The starting design was a 66-residue helical minibinder set against a gammaproteobacterial tRNA (guanine-N(7)-)-methyltransferase.

Target sequence: MTINNEERIKSFVARKGRLTKSQAVGLNQLDRFSFNADHIDLENKSVYLEVGFGMGDGLIEMAKLFPDVLFIGAEVYPCGVGHLIDRCIKENISNILIFHDDVYKLLPQLHRSSLSQIQIFFPDPWHKRKHQKRRLINKSFLDHVIPLLISGGRVHVVTDWADYDKSLNTLFKSVNILKRISYSRPFYRSKTKYEKRGLGLGHKIFEHIYVKI

Starting binder: MDEVSKELEELFEEDDDFEFKKDVFKFLRERGLDPLKVDTAEKIPEEYREELEEFIEEQRRKRRRR

Structure prediction before any mutation:
Amino acid sequence: MTINNEERIKSFVARKGRLTKSQAVGLNQLDRFSFNADHIDLENKSVYLEVGFGMGDGLIEMAKLFPDVLFIGAEVYPCGVGHLIDRCIKENISNILIFHDDVYKLLPQLHRSSLSQIQIFFPDPWHKRKHQKRRLINKSFLDHVIPLLISGGRVHVVTDWADYDKSLNTLFKSVNILKRISYSRPFYRSKTKYEKRGLGLGHKIFEHIYVKI
Amino acid sequence: MDEVSKELEELFEEDDDFEFKKDVFKFLRERGLDPLKVDTAEKIPEEYREELEEFIEEQRRKRRRR
Repeated sequence: MTINNEERIKSFVARKGRLTKSQAVGLNQLDRFSFNADHIDLENKSVYLEVGFGMGDGLIEMAKLFPDVLFIGAEVYPCGVGHLIDRCIKENISNILIFHDDVYKLLPQLHRSSLSQIQIFFPDPWHKRKHQKRRLINKSFLDHVIPLLISGGRVHVVTDWADYDKSLNTLFKSVNILKRISYSRPFYRSKTKYEKRGLGLGHKIFEHIYVKI
Repeated sequence: MDEVSKELEELFEEDDDFEFKKDVFKFLRERGLDPLKVDTAEKIPEEYREELEEFIEEQRRKRRRR
């Protein structure tokens, strides 16, 4: 008798990639970094959620620049989670918590009006029209995250796909409680290596920053 | 956007090195400014823009001399 249905959630591709030795060592330390709603002291902290942090290098950099901010990273990709943990240990980073599962399982565990920012950098564009239902950022996602933001809290999205940018423009215009406050990269967000290569090839980066009024 | 703000935006676009940002954010914090909110040149109070530009150019000179 075999159970086989754990990977039903399709806002992302289930990845089984080979772990490097350091990534595997990092994953063995996940308990030290795991988000746990029952045991997390969020008082007197600005809390940032990053959804889909990938390998986590950008998240590490922000955590180092803002040691008084608590970062929560949600990521399903085991290689990325392992890499992030390995770096946190080596670089003595203590203000990152990790949720190694579908972000939709994290959102109900967060208190209302507890997040200063939700950031989603370069989400999968699902560029073929038949796959666009898989895009993370849609009305349902916003309905789940907006209540979690404090007043003045922000939604920060970055994409390099023009058709996703157009979809985001349409989506956010329909959400009166969110107002766009920027079209440009803020000083605290570094360009990734992927992003730098794209810019060198003439690709455009679409920066979206909205504030909850 | 005034001329100094445009120059600051260009400097930040040219340089996103970690040590550069750490120095700039220290400059902002020393003046009571939060780098998470004062995150574009136009949000920098006008009274600090020229001083910040000079600070950045000095930091860049120090790095080139290394």

The binder's second helix lay against target L65 and F66, while its first helix and loops met the target loop from R185 to K191. Binder L36 and D39 reached toward the strand residues Y48 and R154. All structures and binding changes described here were computed, not measured. Each mutant was built from, and compared with, the best design so far, called the parent.

## Mutant 1: E9K+L36F+K43L

Binder L36 rested against target Y48, F66 and Y188, with a backbone hydrogen bond to R154. E9 grazed target F187, and K43 sat near the similarly charged R154. The replacements seemed to hurt predicted binding badly. No reliable pose emerged. Phenylalanine may have crowded leucine's aromatic niche, though the other changes could also have been responsible.

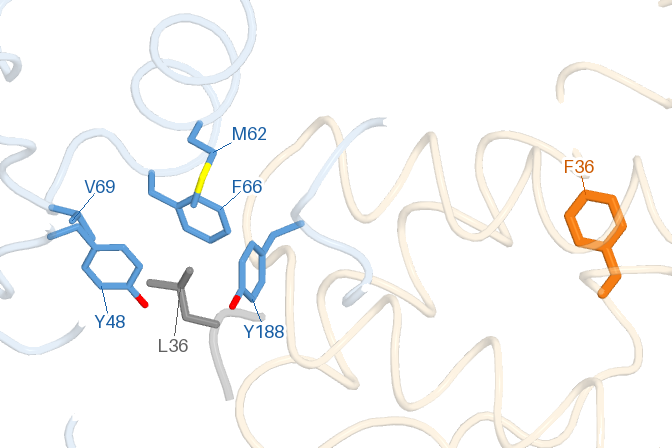
L36F, overlaid on the parent's pose near target Y48, F66 and Y188, with the old side chain gray, the new one orange and target residues blue. Here and below, any dashes link polar atoms that lie close in one sampled model; a bond that most other predictions lack is treated as absent in the text.

## Mutant 2: E13D+L36K+D39E

Binder E13 formed a salt bridge with target R185, D39 formed one with R154, and L36 occupied its niche. In the prediction, this mutant performed far worse than the parent. Its placement was uncertain. Burying lysine's charge among aromatic rings is a plausible cost, as is lengthening the acid at 39.

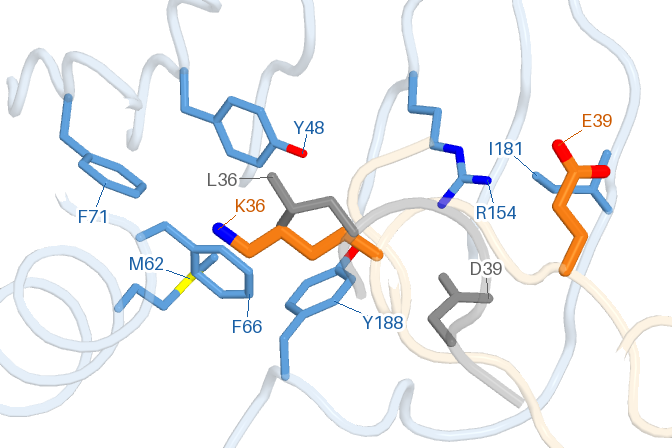
L36K and D39E, overlaid on the parent's pose near target Y48, F66, R154 and Y188.

## Mutant 3: R29Q+L36I+D39E

Binder R29 hydrogen-bonded to the backbone of target L65, while L36 and D39 both leaned on Y188. Next to the parent, the mutant was predicted to bind much worse. It found no dependable pose. Even these mild substitutions alter reach or branching, which suggests that this region needed a close fit.

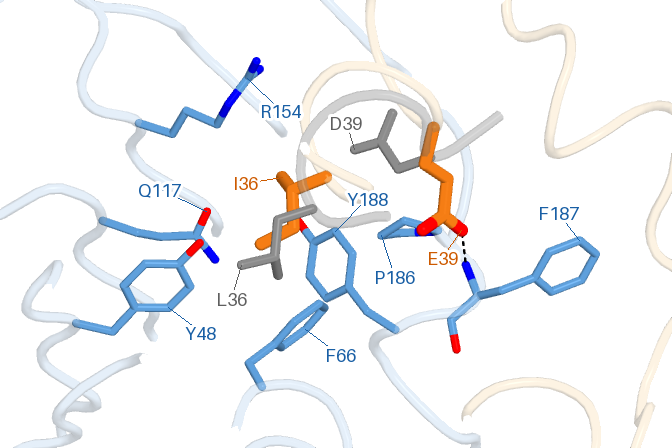
L36I and D39E with target Y48, F66, R154 and Y188.

## Mutant 4: L8I+E13D+I56M

Binder L8 and I56 had no lasting target contact. E13 paired with target R185 and made a backbone hydrogen bond to K191. The combination probably improved binding, according to the model, and became the parent.

D13 now formed salt bridges with both R185 and K191, so the shorter acid may have sat better between them. I8 brushed target F187, while M56 made no steady contact. Binder E9 settled against F187 as I44 left it, and K21 gained hydrogen bonds to the backbone of F187 and Y188.

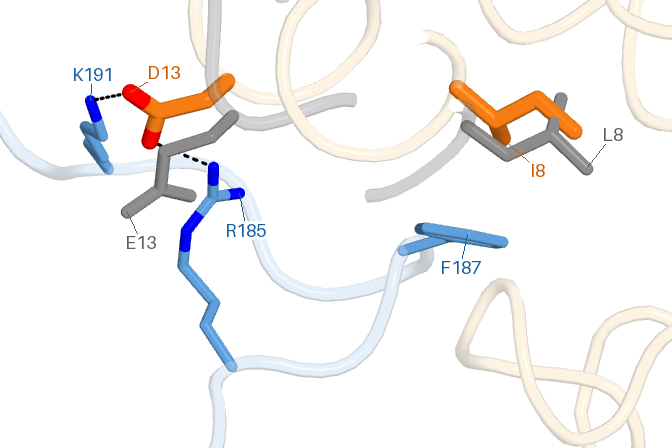
E13D and L8I with target R185, F187 and K191.

## Mutant 5: I8V+F12I+P35Q

Binder I8 lightly touched target F187, F12 lay against it, and P35 rested on F66. With these replacements, the binder was expected to be a far looser partner. It could not be placed with confidence. Smaller side chains may have left F187 poorly covered, and losing proline may have loosened the binder's loop.

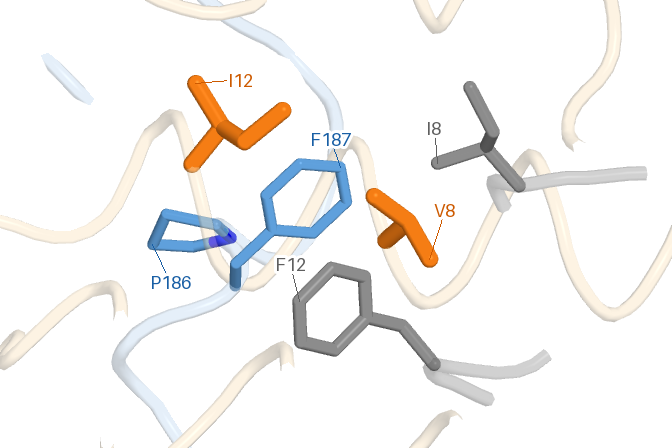
F12I and I8V, overlaid on the parent's pose near target P186 and F187.

## Mutant 6: K22M+K43N

Binder K22 skimmed target L65, and K43 lay close to the positive R154. This pair seemed to hurt computed binding. M22 packed against L65 and N43 removed the charge repulsion, both apparently favorable. However, binder E9 left F187 and K21 lost its hydrogen bonds to the target backbone, which may have outweighed the gains.

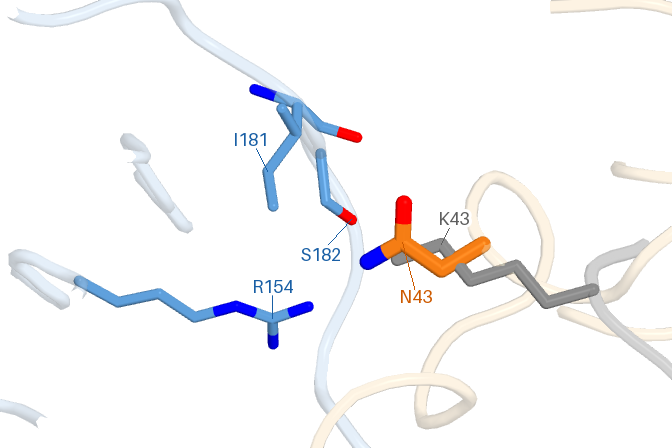
K43N with target R154, I181 and S182.

## Mutant 7: E7K+V24A

Neither binder E7 nor V24 touched the target consistently. The mutant performed better than the parent in the prediction and took its place. K7 and A24 made no steady contact either, but I8 now packed against target F187. An indirect shift in the helices is possible, though the contacts leave the gain largely unexplained.

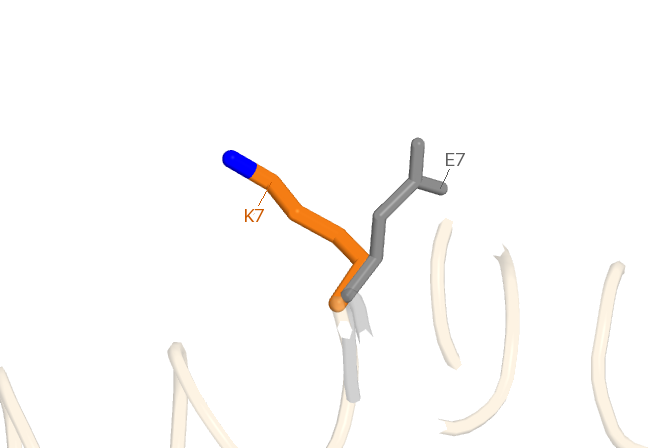
E7K, with no target residue near enough to draw.

## Mutant 8: F12L+D16N+P35K

Binder F12 lay on target F187, D16 hydrogen-bonded to the backbone of K191, and P35 met F66. Compared with the parent, modelled binding was far worse. No convincing pose remained. The loss of an aromatic ring, a loop proline or an acid beside a basic target loop could each have contributed.

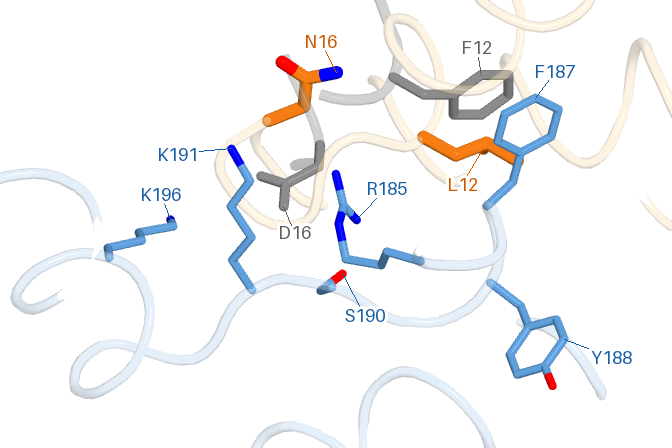
D16N and F12L, overlaid on the parent's pose near target R185, F187, S190 and K191.

## Mutant 9: D15L+D39F+E53K

Binder D15 and E53 had no stable target contacts. D39 paired with target R154, touched P186 and Y188, and shared a backbone hydrogen bond with F187. These replacements were predicted to improve binding, and all were carried into the next parent.

F39 gave up the salt bridge but kept the other contacts and reached target I181 and I209. Covering that hydrophobic patch was plausibly worth more than an exposed ion pair. Binder D16 also engaged S190, while L15 and K53 stayed out of contact.

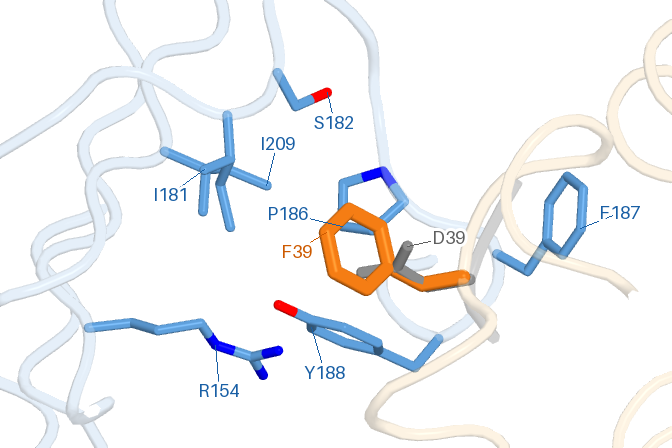
D39F with target R154, I181, P186, Y188 and I209.

## Mutant 10: D16Y+F18N+R29F

Binder D16 formed a salt bridge with target R185 and hydrogen bonds with S190 and K191. F18 lay across K64 and L65, and R29 bonded to the L65 backbone. The result was expected to be a much looser partner. Y16 and F29 made no lasting contact, and N18 retained only L65. The rings probably could not substitute for the polar anchors they displaced.

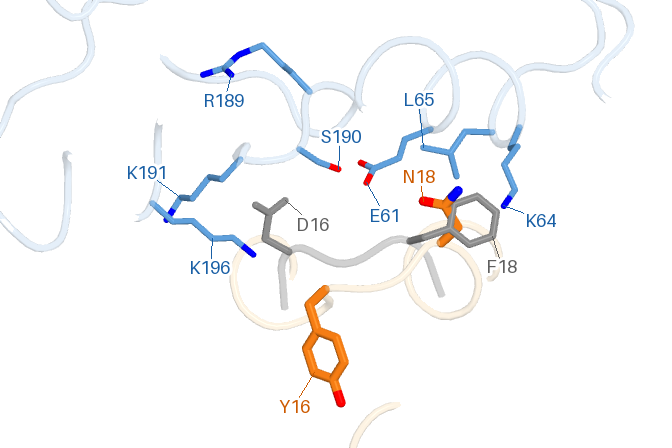
D16Y and F18N with target K64, L65, S190 and K191.

## Mutant 11: F18Q+F25L

Binder F18 covered target K64 and L65, while F25 nestled among L65, F66, F187 and Y188. The pair seemed to weaken binding in the model. Q18 gained hydrogen bonds to target E61 but left K64, and L25 fell short of Y188. The new polar contacts apparently did not repay the lost aromatic packing.

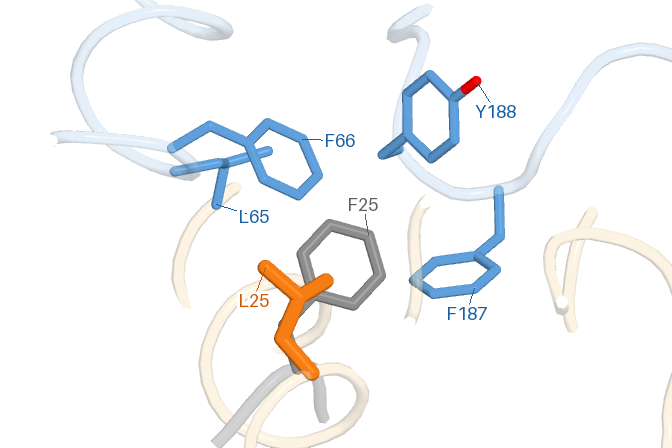
F25L with target L65, F66, F187 and Y188.

## Mutant 12: D13M+K21R

Binder D13 bridged target R185 and K191. K21 packed against L65 and S190 and hydrogen-bonded to S190 and the F187 backbone. The mutant's predicted binding was about on par with that of the parent, which was retained.

M13 lost the salt bridges, and binder D16 slipped from S190 and K191. R21 kept the bond to F187 and added packing on Y188. Either gains offset losses, or those salt bridges mattered little.

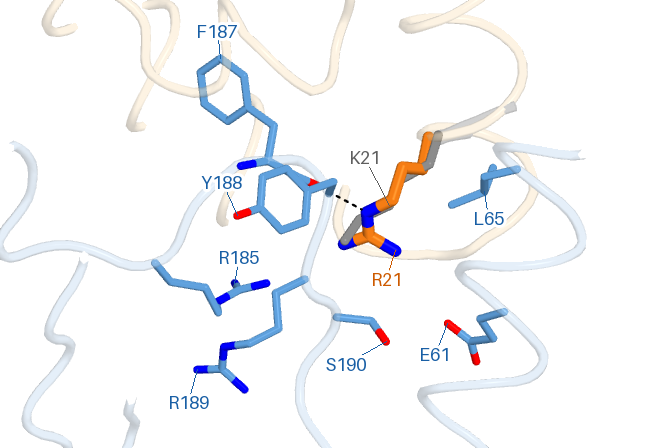
K21R with target L65, F187, Y188 and S190.

## Mutant 13: I8L+F25E

Binder I8 rested on target F187, and F25 filled the hydrophobic patch beside it. Next to the parent, this mutant was computed to bind worse. L8 lost its hold on F187, and E25 kept only L65. A carboxylate is a poor match for a cluster of aromatic rings, the likelier cause of the decline.

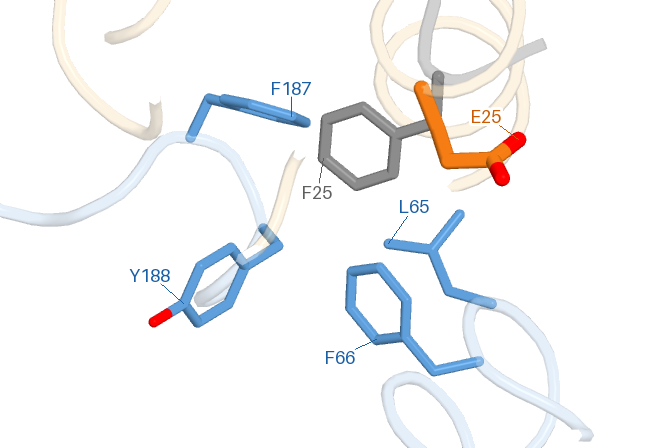
F25E with target L65, F66, F187 and Y188.

## Mutant 14: F12Y+K22E+F39D

Binder F12 packed against target F187, K22 grazed L65, and F39 covered I181, P186, Y188 and I209. The model indicated that this set impaired binding. Y12 kept its packing and added a hydrogen bond to the F187 backbone, while E22 still only grazed L65. D39 recovered the R154 salt bridge but abandoned both isoleucines. This supported a preference for phenylalanine at 39, although that position never changed alone.

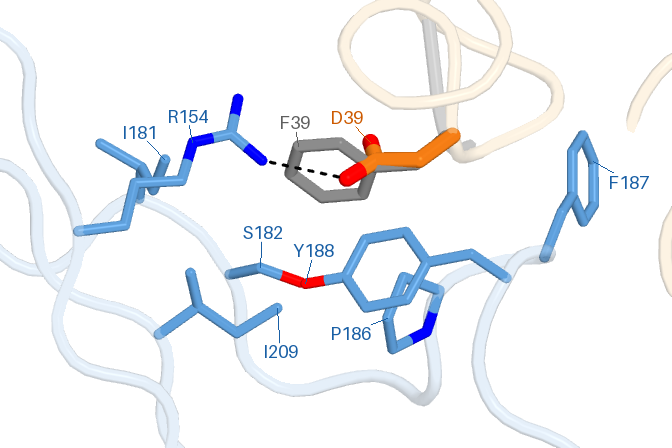
F39D with target R154, I181, P186, Y188 and I209.

## Mutant 15: I8Y+R29M+L36W

Binder I8 touched target F187, R29 bonded to the L65 backbone, and L36 sat among Y48, F66 and Y188. The replacements were expected to make a far looser partner. No trustworthy pose was found. Tryptophan may have overfilled the niche, and methionine cannot donate arginine's hydrogen bond.

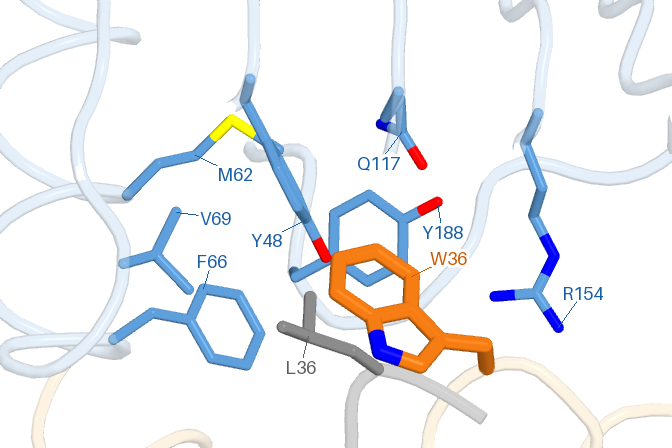
L36W with target Y48, F66, R154 and Y188.

## Mutant 16: E9R+K21Q+R29F

Binder E9 lay against target F187, K21 hydrogen-bonded to F187 and S190, and R29 held the L65 backbone. These changes seemed to hurt predicted binding severely. The pose was again uncertain. Removing basic side chains that donated hydrogen bonds to the target backbone may have unseated the second helix.

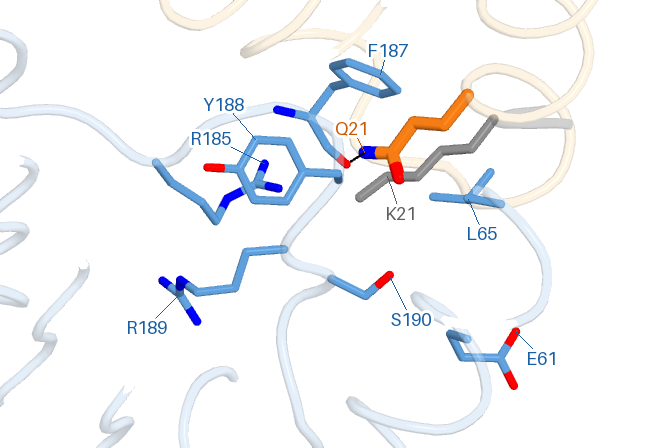
K21Q with target L65, F187, Y188 and S190.

## What the predictions favor

The best design was mutant 9, carrying E7K+L8I+E13D+D15L+V24A+D39F+E53K+I56M. It had a confidently modelled interface and was predicted to bind far better than the start.

Final binder: MDEVSKKIEELFDELDDFEFKKDAFKFLRERGLDPLKVFTAEKIPEEYREELKEFMEEQRRKRRRR

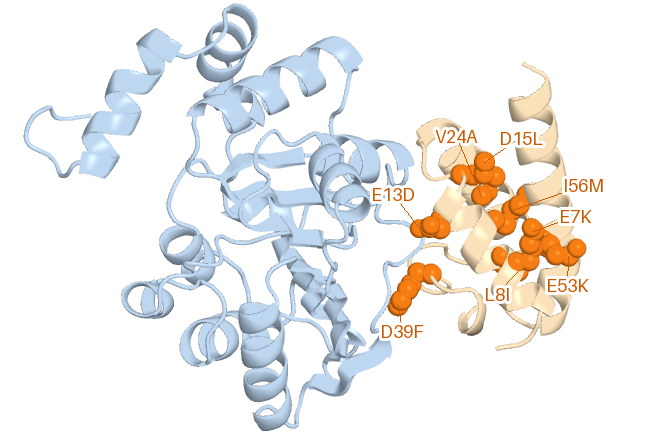
The final complex, with the target pale blue, the binder pale orange and side chains that differ from the start as orange spheres.

Because replacements always came in groups, each positional preference is an inference. The predictions favor a well-fitted hydrophobic center: binder F25 among target L65, F66, F187 and Y188, L36 in the Y48 niche, and F39 over I181 and I209. Around these, they favor isoleucine at 8 and an aromatic ring at 12 against target F187, F18 across K64 and L65, and P35 on F66.

At the rim, they favor an acid at binder 16 facing target R185 and S190, lysine or perhaps arginine at 21 to reach the F187 backbone, and arginine at 29 for the L65 backbone. The acid at 13 appeared more negotiable.

The predictions argue against shrinking or charging F25, trading the polar anchors for aromatic rings, or giving up the packing at 39 for a salt bridge. Above all, they favor leaving R29, P35 and L36 alone, since every mutant that altered any of them was predicted to bind far worse.